# Design review of a minibinder against a CGGC domain-containing protein

The starting design is a 78-residue minibinder that lays two helices and their connecting loop against a CGGC domain-containing protein from Methanococcales.

Target sequence: MTKVAILRCDSAAKTCPAVGCVTAALNKKDTFKDYDNVELVTIITCGGCPGRLGLNQIKQLIEKHGVEVVHFATCMSALKPKCIYAEELKEEVEKMGAKVVIGSHF

Starting binder: GYSDDEIFREMATDFRRFMRNIDEYGLAGSPQFRQVARNHFRVLRDMYEDYRDSLSDDSRRRFERATRLFERIMREHQ

In silico complex, binder last:
């Protein structure tokens, strides 16, 4: 069982109920297709630019909830409105010991 | 950095926003979305317990409101 979390853009979260992200994760589609078994621990936001609040929440998810992989939702990636902080956030999450996958649904 | 109170308050805000959005879009009728809601609430509750001594009265009230919103929405679809 691989424990994952989704990090998404805080601005998108104001109105988006995360249908694409939830559907992809729970049905093992798109960036989730290659897991044997996956548990979506939660879905969170960056907390607003530059995303430092989200990093603190991710640290909790890794340390207290066993999250192994963080998917950066498509709304943050180069495929949709580009988040200029995504590379730095990825590096910080990797320093915490989790793998980062860019994208959630396509 | 951020205090425990600030970190918790953002998580509670995001949780309530997620719950209101799935309720508004009729997605709480889906077992998959209810499962995600339960998972998200579990994380919020665990953070509340871990941070209990560091939380302001405002954050404790936010947790109570988040809990009531969660329970109402889940009950309506059970």
């Amino acid at each position: 069982m691989t424990k994952v979390a989704i990090l998404r853009c805080d601005s998108a979260a104001k109105t988006c109920p995360a249908v694409g992200c939830v559907t992809a994760a729970l049905n093992k589609k798109d960036t989730f297709k290659d897991y044997d078994n996956v548990e979506l621990v939660t879905i969170i936001t960056c907390g607003g630019c530059p995303g430092r609040l989200g990093l603190n929440q991710i640290k909790q998810l890794i340390e207290k909830h066993g999250v192994e992989v963080v998917h950066f939702a498509t709304c943050m990636s180069a495929l949709k409105p580009k988040c200029i902080y995504a590379e730095e956030l990825k590096e910080e999450v990797e320093k915490m010991g989790a793998k980062v996958v860019i994208g959630s649904h396509f | 950095g951020y205090s425990d109170d600030e970190i918790f308050r953002e998580m509670a805000t995001d949780f309530r926003r997620f719950m209101r959005n799935i309720d508004e879009y009729g997605l709480a009728g889906s077992p998959q979305f209810r499962q995600v809601a339960r998972n998200h609430f579990r994380v919020l509750r665990d953070m509340y317990e871990d941070y209990r001594d560091s939380l302001s009265d405002d954050s404790r009230r936010r947790f109570e409101r988040a809990t009531r919103l969660f329970e109402r929405i889940m009950r309506e679809h059970q």

On the binder's first helix, Met11 rests against target Ile44 and Gln57, and Arg17 forms a salt bridge with target Asp10. Binder Leu27, in the loop, joins Phe33 and Val36 of the second helix in covering a nonpolar patch of target Pro17, Val19, Val22 and Leu26. The second helix continues past target Leu40 and Thr42 to Gln60, Lys64 and His65. All structures and binding outcomes here come from computation, not experiment.

Mutant 1. Leu27→Phe is predicted to bind far worse than the starting design. The loop leucine fits against target Pro17 and Val19, whereas the mutant cannot be placed reliably on the target. A rigid aromatic ring may be the wrong shape for this patch, although it is also hydrophobic.

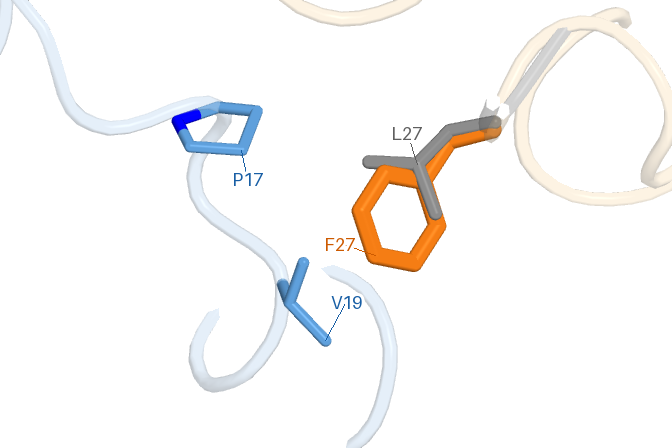
Leu27→Phe overlaid on the earlier pose, with the old side chain gray, the new one orange, and target Pro17 and Val19 blue. In every panel, a dashed line is a polar contact in that particular model; the text goes by what most predictions agree on, which may be fewer bonds.

Mutant 2. Met11→Leu, Leu27→Ile, Phe33→Leu and Asn39→Tyr together come out far behind in the prediction. They reshape three hydrophobic contacts and replace the asparagine that hydrogen-bonds to the backbone of target Leu40. No dependable binding pose emerges, and the loss cannot be assigned to any one change.

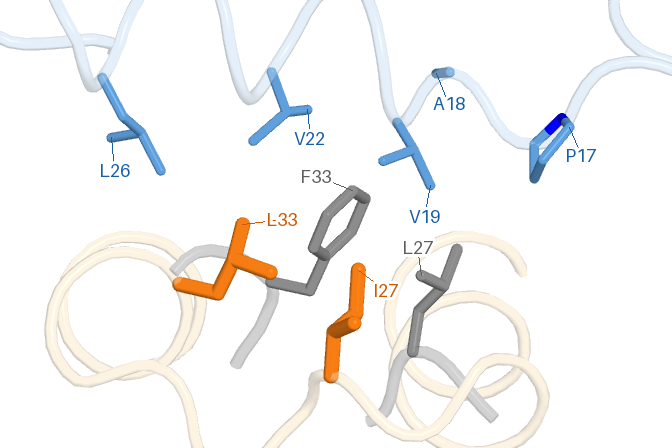
Phe33→Leu and Leu27→Ile beside target Pro17, Val19, Val22 and Leu26.

Mutant 3. Asn39→Glu is computed to be strongly unfavorable. This second-helix position loses its hydrogen bond to the backbone of target Leu40 and puts a negative charge near the target's own Glu39. Losing a hydrogen-bond donor while adding repulsion is a likely explanation.

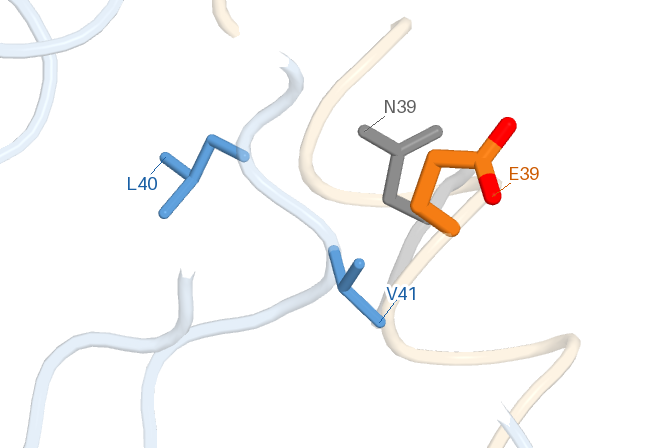
Asn39→Glu beside target Leu40 and Val41.

Mutant 4. Arg42→Trp with Asp46→Ser gives a much poorer predicted binder. On the second helix, Arg42 only grazes target Glu39, and tryptophan finds no lasting partner. Serine keeps little of the aspartate's contact with target His65. Binder Ile7 and Gln32 also lose hydrogen bonds, suggesting that the disturbance spreads along the interface.

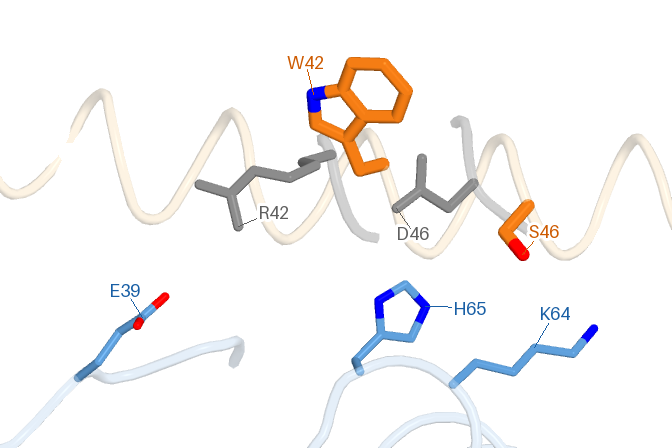
Asp46→Ser and Arg42→Trp with target Glu39, Lys64 and His65.

Mutant 5. Glu6→Lys, Glu10→Ile, Tyr25→His and Gln32→Phe are predicted to weaken binding greatly. Removing binder Glu10 might relieve repulsion from target Asp10, but the set also alters the ring lying on target Pro17 and removes the amide bonded to target Asn27. The modelled complex is too uncertain to separate these effects.

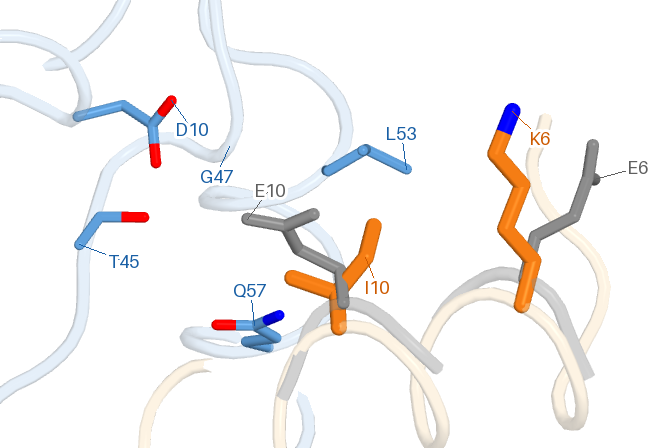
Glu10→Ile and Glu6→Lys near target Asp10, Gly47 and Leu53.

Mutant 6. With Leu27→Tyr, the design is predicted to bind much worse. Tyrosine still reaches target Val19 but leaves Pro17, while binder Phe33 and Val36 lose contact with target Val19 and Val22, respectively. New contacts elsewhere do not compensate. As with phenylalanine, a ring here seems to disrupt the surrounding hydrophobic cluster.

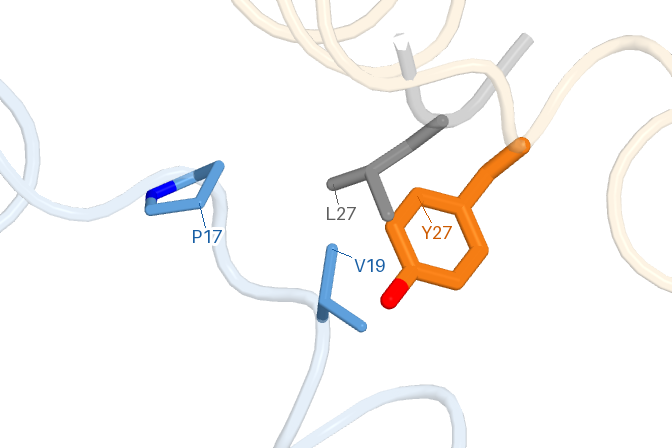
Leu27→Tyr beside target Pro17 and Val19.

Mutant 7. Phe18→Met comes out far behind in the prediction. This first-helix phenylalanine only brushes target Arg8, Pro17, Ala18 and Ile43, yet the mutant has no convincing bound arrangement. Such light contacts do not explain the loss; the ring may help hold the binder in shape.

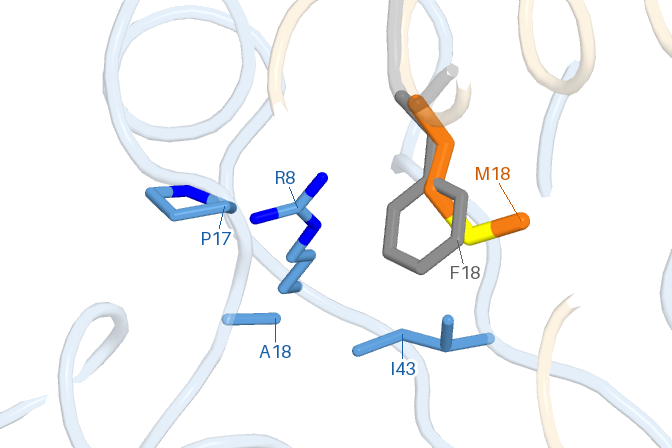
Phe18→Met among target Arg8, Pro17, Ala18 and Ile43.

Mutant 8. Tyr2→Ile with Asn39→Lys makes a better predicted binder and becomes the running best. Near the binder's N-terminus, isoleucine keeps the contacts with target Arg52 and Leu53. Lysine retains the backbone hydrogen bond to target Leu40, lies against that residue and adds a salt bridge to target Glu39. Binder Gln35 also meets target Leu26. The contrast with glutamate in mutant 3 points to charge complementarity, though the lysine is not tested alone.

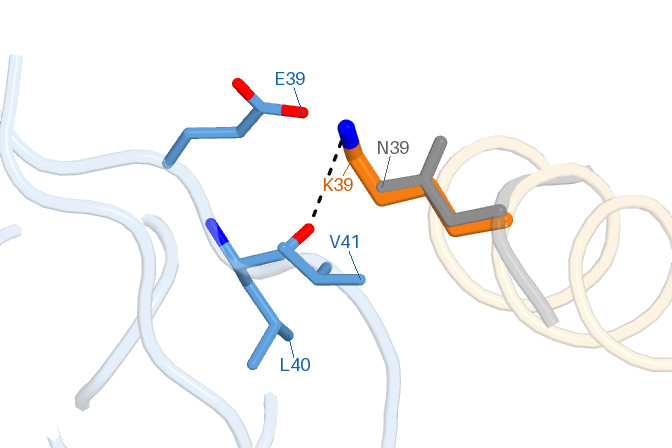
Asn39→Lys with target Glu39, Leu40 and Val41.

Mutant 9. Glu10→Ala, Asn21→Trp, Gln32→Arg and Tyr51→Val are computed to be highly unfavorable against the new running best. The last three replace side chains that hydrogen-bond to the target, at the Ala13 and Lys14 backbone, Asn27 and Gln60. Disturbing these together may be costly, but there is no trustworthy pose to inspect.

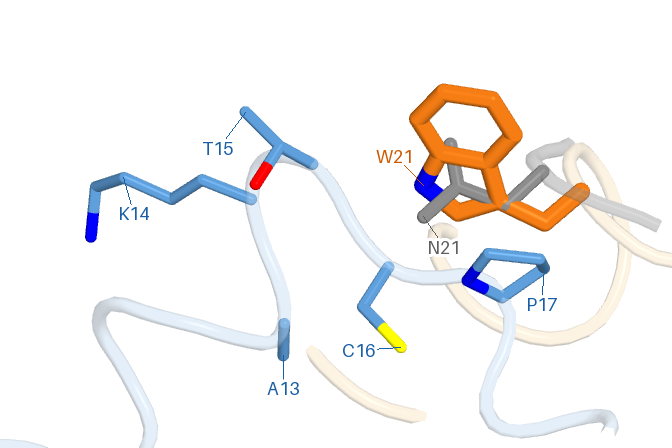
Asn21→Trp beside the target stretch from Ala13 to Pro17.

Mutant 10. Phe33→Met leaves predicted binding about the same, and the running best stands. Methionine covers target Val19 and Val22 as the ring does, so aromaticity appears unnecessary here. The salt bridge from binder Lys39 to target Glu39 disappears without evident cost, which cautions against treating it as essential.

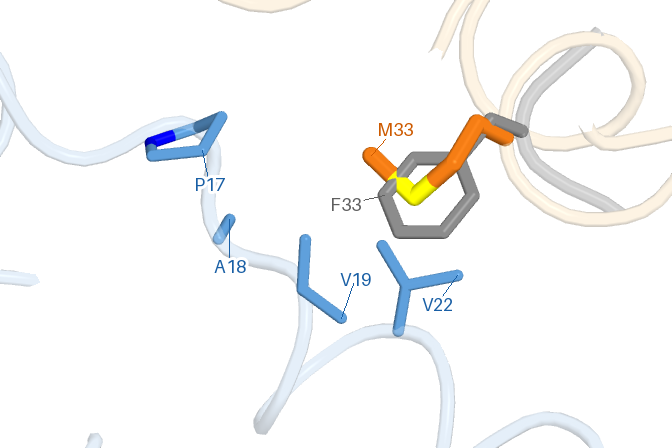
Phe33→Met near target Pro17, Ala18, Val19 and Val22.

Mutant 11. The pair Ile22→Tyr and Asp46→Arg is predicted to bind far worse. Tyrosine, like isoleucine, only skims target Pro17. Arginine keeps contact with target His65 and adds packing and a backbone hydrogen bond at target Lys64. However, binder Leu27 comes away from target Val19, which may outweigh those gains.

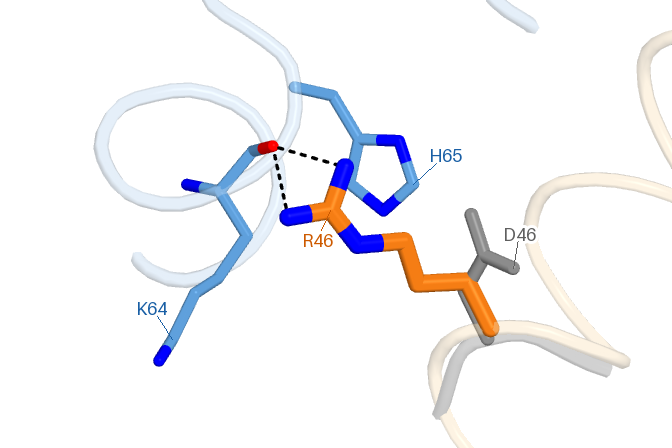
Asp46→Arg beside target Lys64 and His65.

Mutant 12. Combining Glu6→Leu, Ile7→Tyr, Val36→Ile and Asp46→His yields a much poorer predicted binder. In the running best, Ile7 sits against target Asn56, and Val36 against target Val22 and Leu26. Larger side chains could crowd either site, but the mutant's placement is too doubtful to tell.

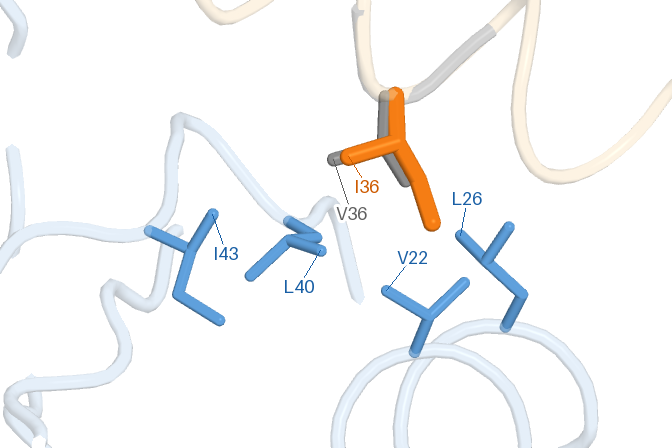
Val36→Ile overlaid on the earlier pose, with target Val22, Leu26, Leu40 and Ile43.

Mutant 13. Leu27→Ile, Gln32→Asn, Val43→Lys and Asp50→Trp are predicted to weaken binding sharply. Lysine brings a charge to where valine nestles against target Thr42 and Leu61, and tryptophan cannot keep the salt bridge to target Lys64. Either could hurt, as could the reshaped loop residue or shorter amide; no reliable complex distinguishes them.

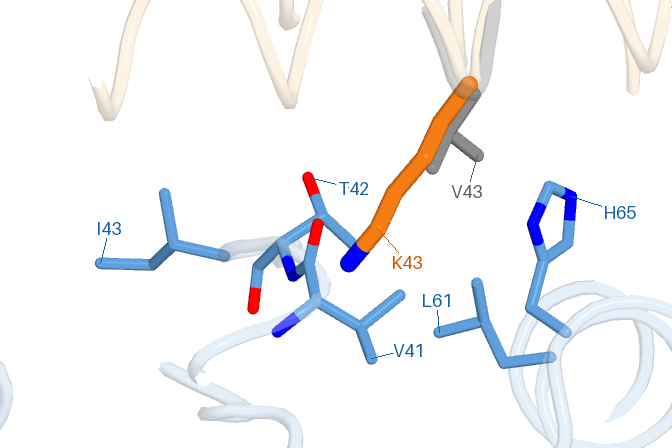
Val43→Lys overlaid on the earlier pose, with target Thr42, Leu61 and His65.

Mutant 14. Thr13→Arg is predicted to strengthen binding and joins the running best. Threonine has no persistent target contact, whereas arginine reaches from the first helix to form a salt bridge with target Asp10. Binder Arg17 also gains a hydrogen bond to that residue's backbone. Added reach and positive charge probably explain the benefit, even though binder Asp14 now sits near the same acidic group.

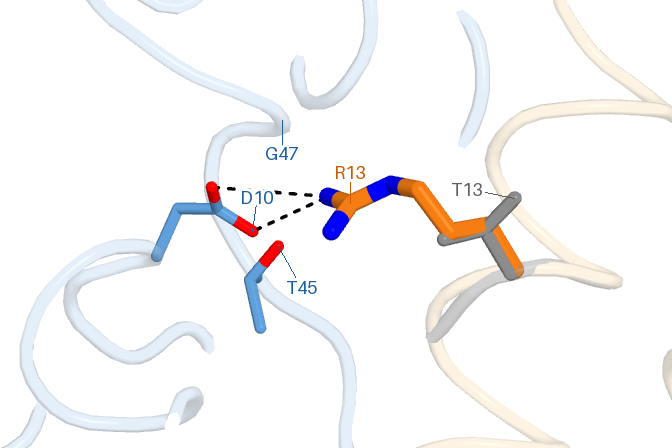
Thr13→Arg with target Asp10, Thr45 and Gly47.

Mutant 15. Ile2→Tyr, Asn21→Val, Phe33→Met and Tyr51→Phe come out ahead in the prediction, and all are carried forward. The restored Tyr2 and the new Met33 keep their predecessors' partners. Val21 gives up a backbone hydrogen bond to target Ala13 and contact with Thr15 but stays on Pro17, while binder Phe51 lies against target Gln60 without the former hydrogen bond. Binder Ile22 and Tyr25 gain packing on target Pro17 and Thr15, and binder Asp14 bonds to the backbone of target Thr45. The first helix may be seated better, though no single change can take the credit.

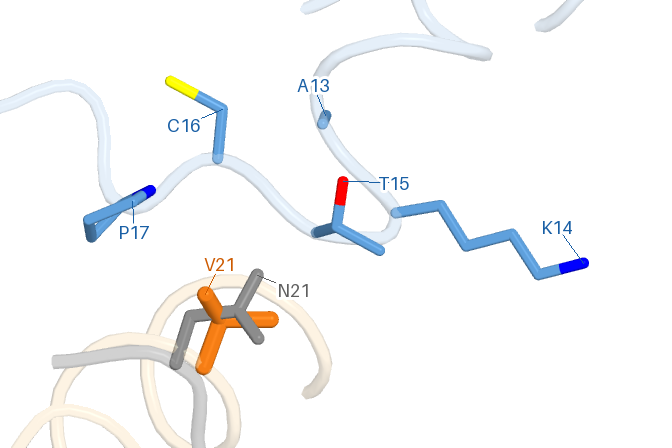
Asn21→Val beside target Ala13, Thr15 and Pro17.

Mutant 16. Asp14→Gln, Arg17→Tyr, Val21→Trp and Asp46→Asn make a far poorer predicted binder. Glutamine adds hydrogen bonds to target Thr45 and Gln57, and both new rings touch target Lys14. Yet tyrosine forfeits the arginine's salt bridge and hydrogen bond to target Asp10, and binder Ile22 and Tyr25 lose their recently gained packing. Those losses plausibly matter more than the additions.

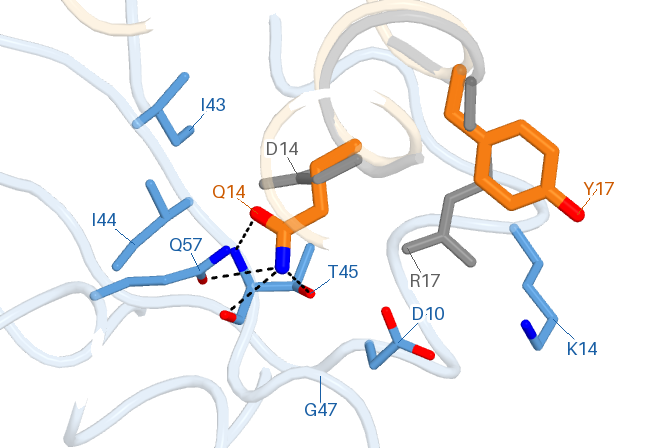
Asp14→Gln and Arg17→Tyr with target Asp10, Lys14, Thr45 and Gln57.

Mutant 17. Ile7→Thr with Met33→Trp is computed to be very unfavorable. Threonine adds a hydrogen bond to target Asn56, and tryptophan extends to target Leu26. Meanwhile, binder Asp14 and Arg17 approach like charges on target Asp10 and Arg8, and binder Arg17 and Tyr25 lose hydrogen bonds to the target backbone. The bulky ring may shift the first helix, although the threonine could also contribute.

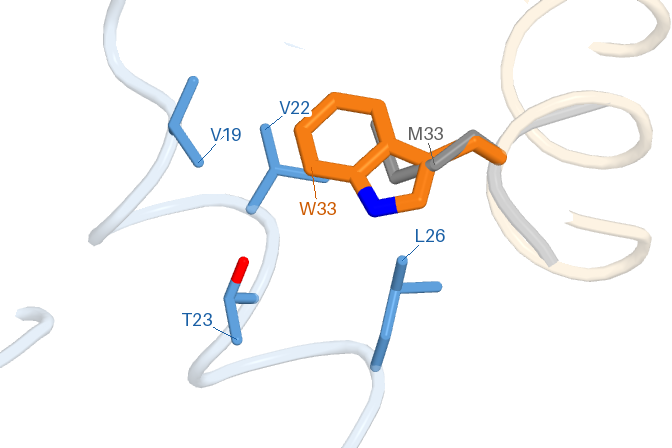
Met33→Trp, with the old binder overlaid on the new pose, near target Val19, Val22, Thr23 and Leu26.

The best design overall is mutant 15, which has a confidently modelled interface and is predicted to bind far better than the start. Its net changes are Thr13→Arg, Asn21→Val, Phe33→Met, Asn39→Lys and Tyr51→Phe.

Final binder: GYSDDEIFREMARDFRRFMRVIDEYGLAGSPQMRQVARKHFRVLRDMYEDFRDSLSDDSRRRFERATRLFERIMREHQ

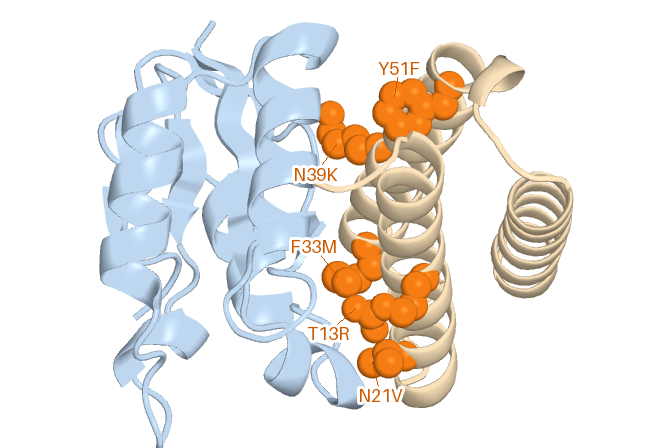
The final complex, with the target pale blue, the binder pale orange and side chains that differ from the start as orange spheres.

The predictions favor a closely fitted nonpolar surface over target Pro17, Val19, Val22 and Leu26. On the binder, that means leucine at 27, phenylalanine or methionine at 33 and valine at 36, flanked by Val21, Ile22 and Tyr25. Binder Phe18 is worth keeping despite its light contact. They also favor long, positive side chains facing the target's acids: arginines at 13 and 17 for target Asp10, and lysine at 39 near target Glu39. That lysine's hydrogen bond to the target Leu40 backbone persists in the final model, while its salt bridge does not. Binder Ile7, Met11, Val43, Met47 and Phe51 supply further nonpolar packing, and Asp14 and His40 hydrogen-bond to the target stretch from Thr42 to Thr45.

The clearest things to avoid on the binder are aromatic rings at 27, glutamate at 39 and methionine at 18, each strongly disfavored alone in the predictions. Tryptophan at 21 or 33 and replacements for Arg17 or Asp46 are also suspect, but appear only alongside other changes. A new contact is best judged by what happens to the rest of the interface, since several mutants add hydrogen bonds and are still predicted to bind far worse.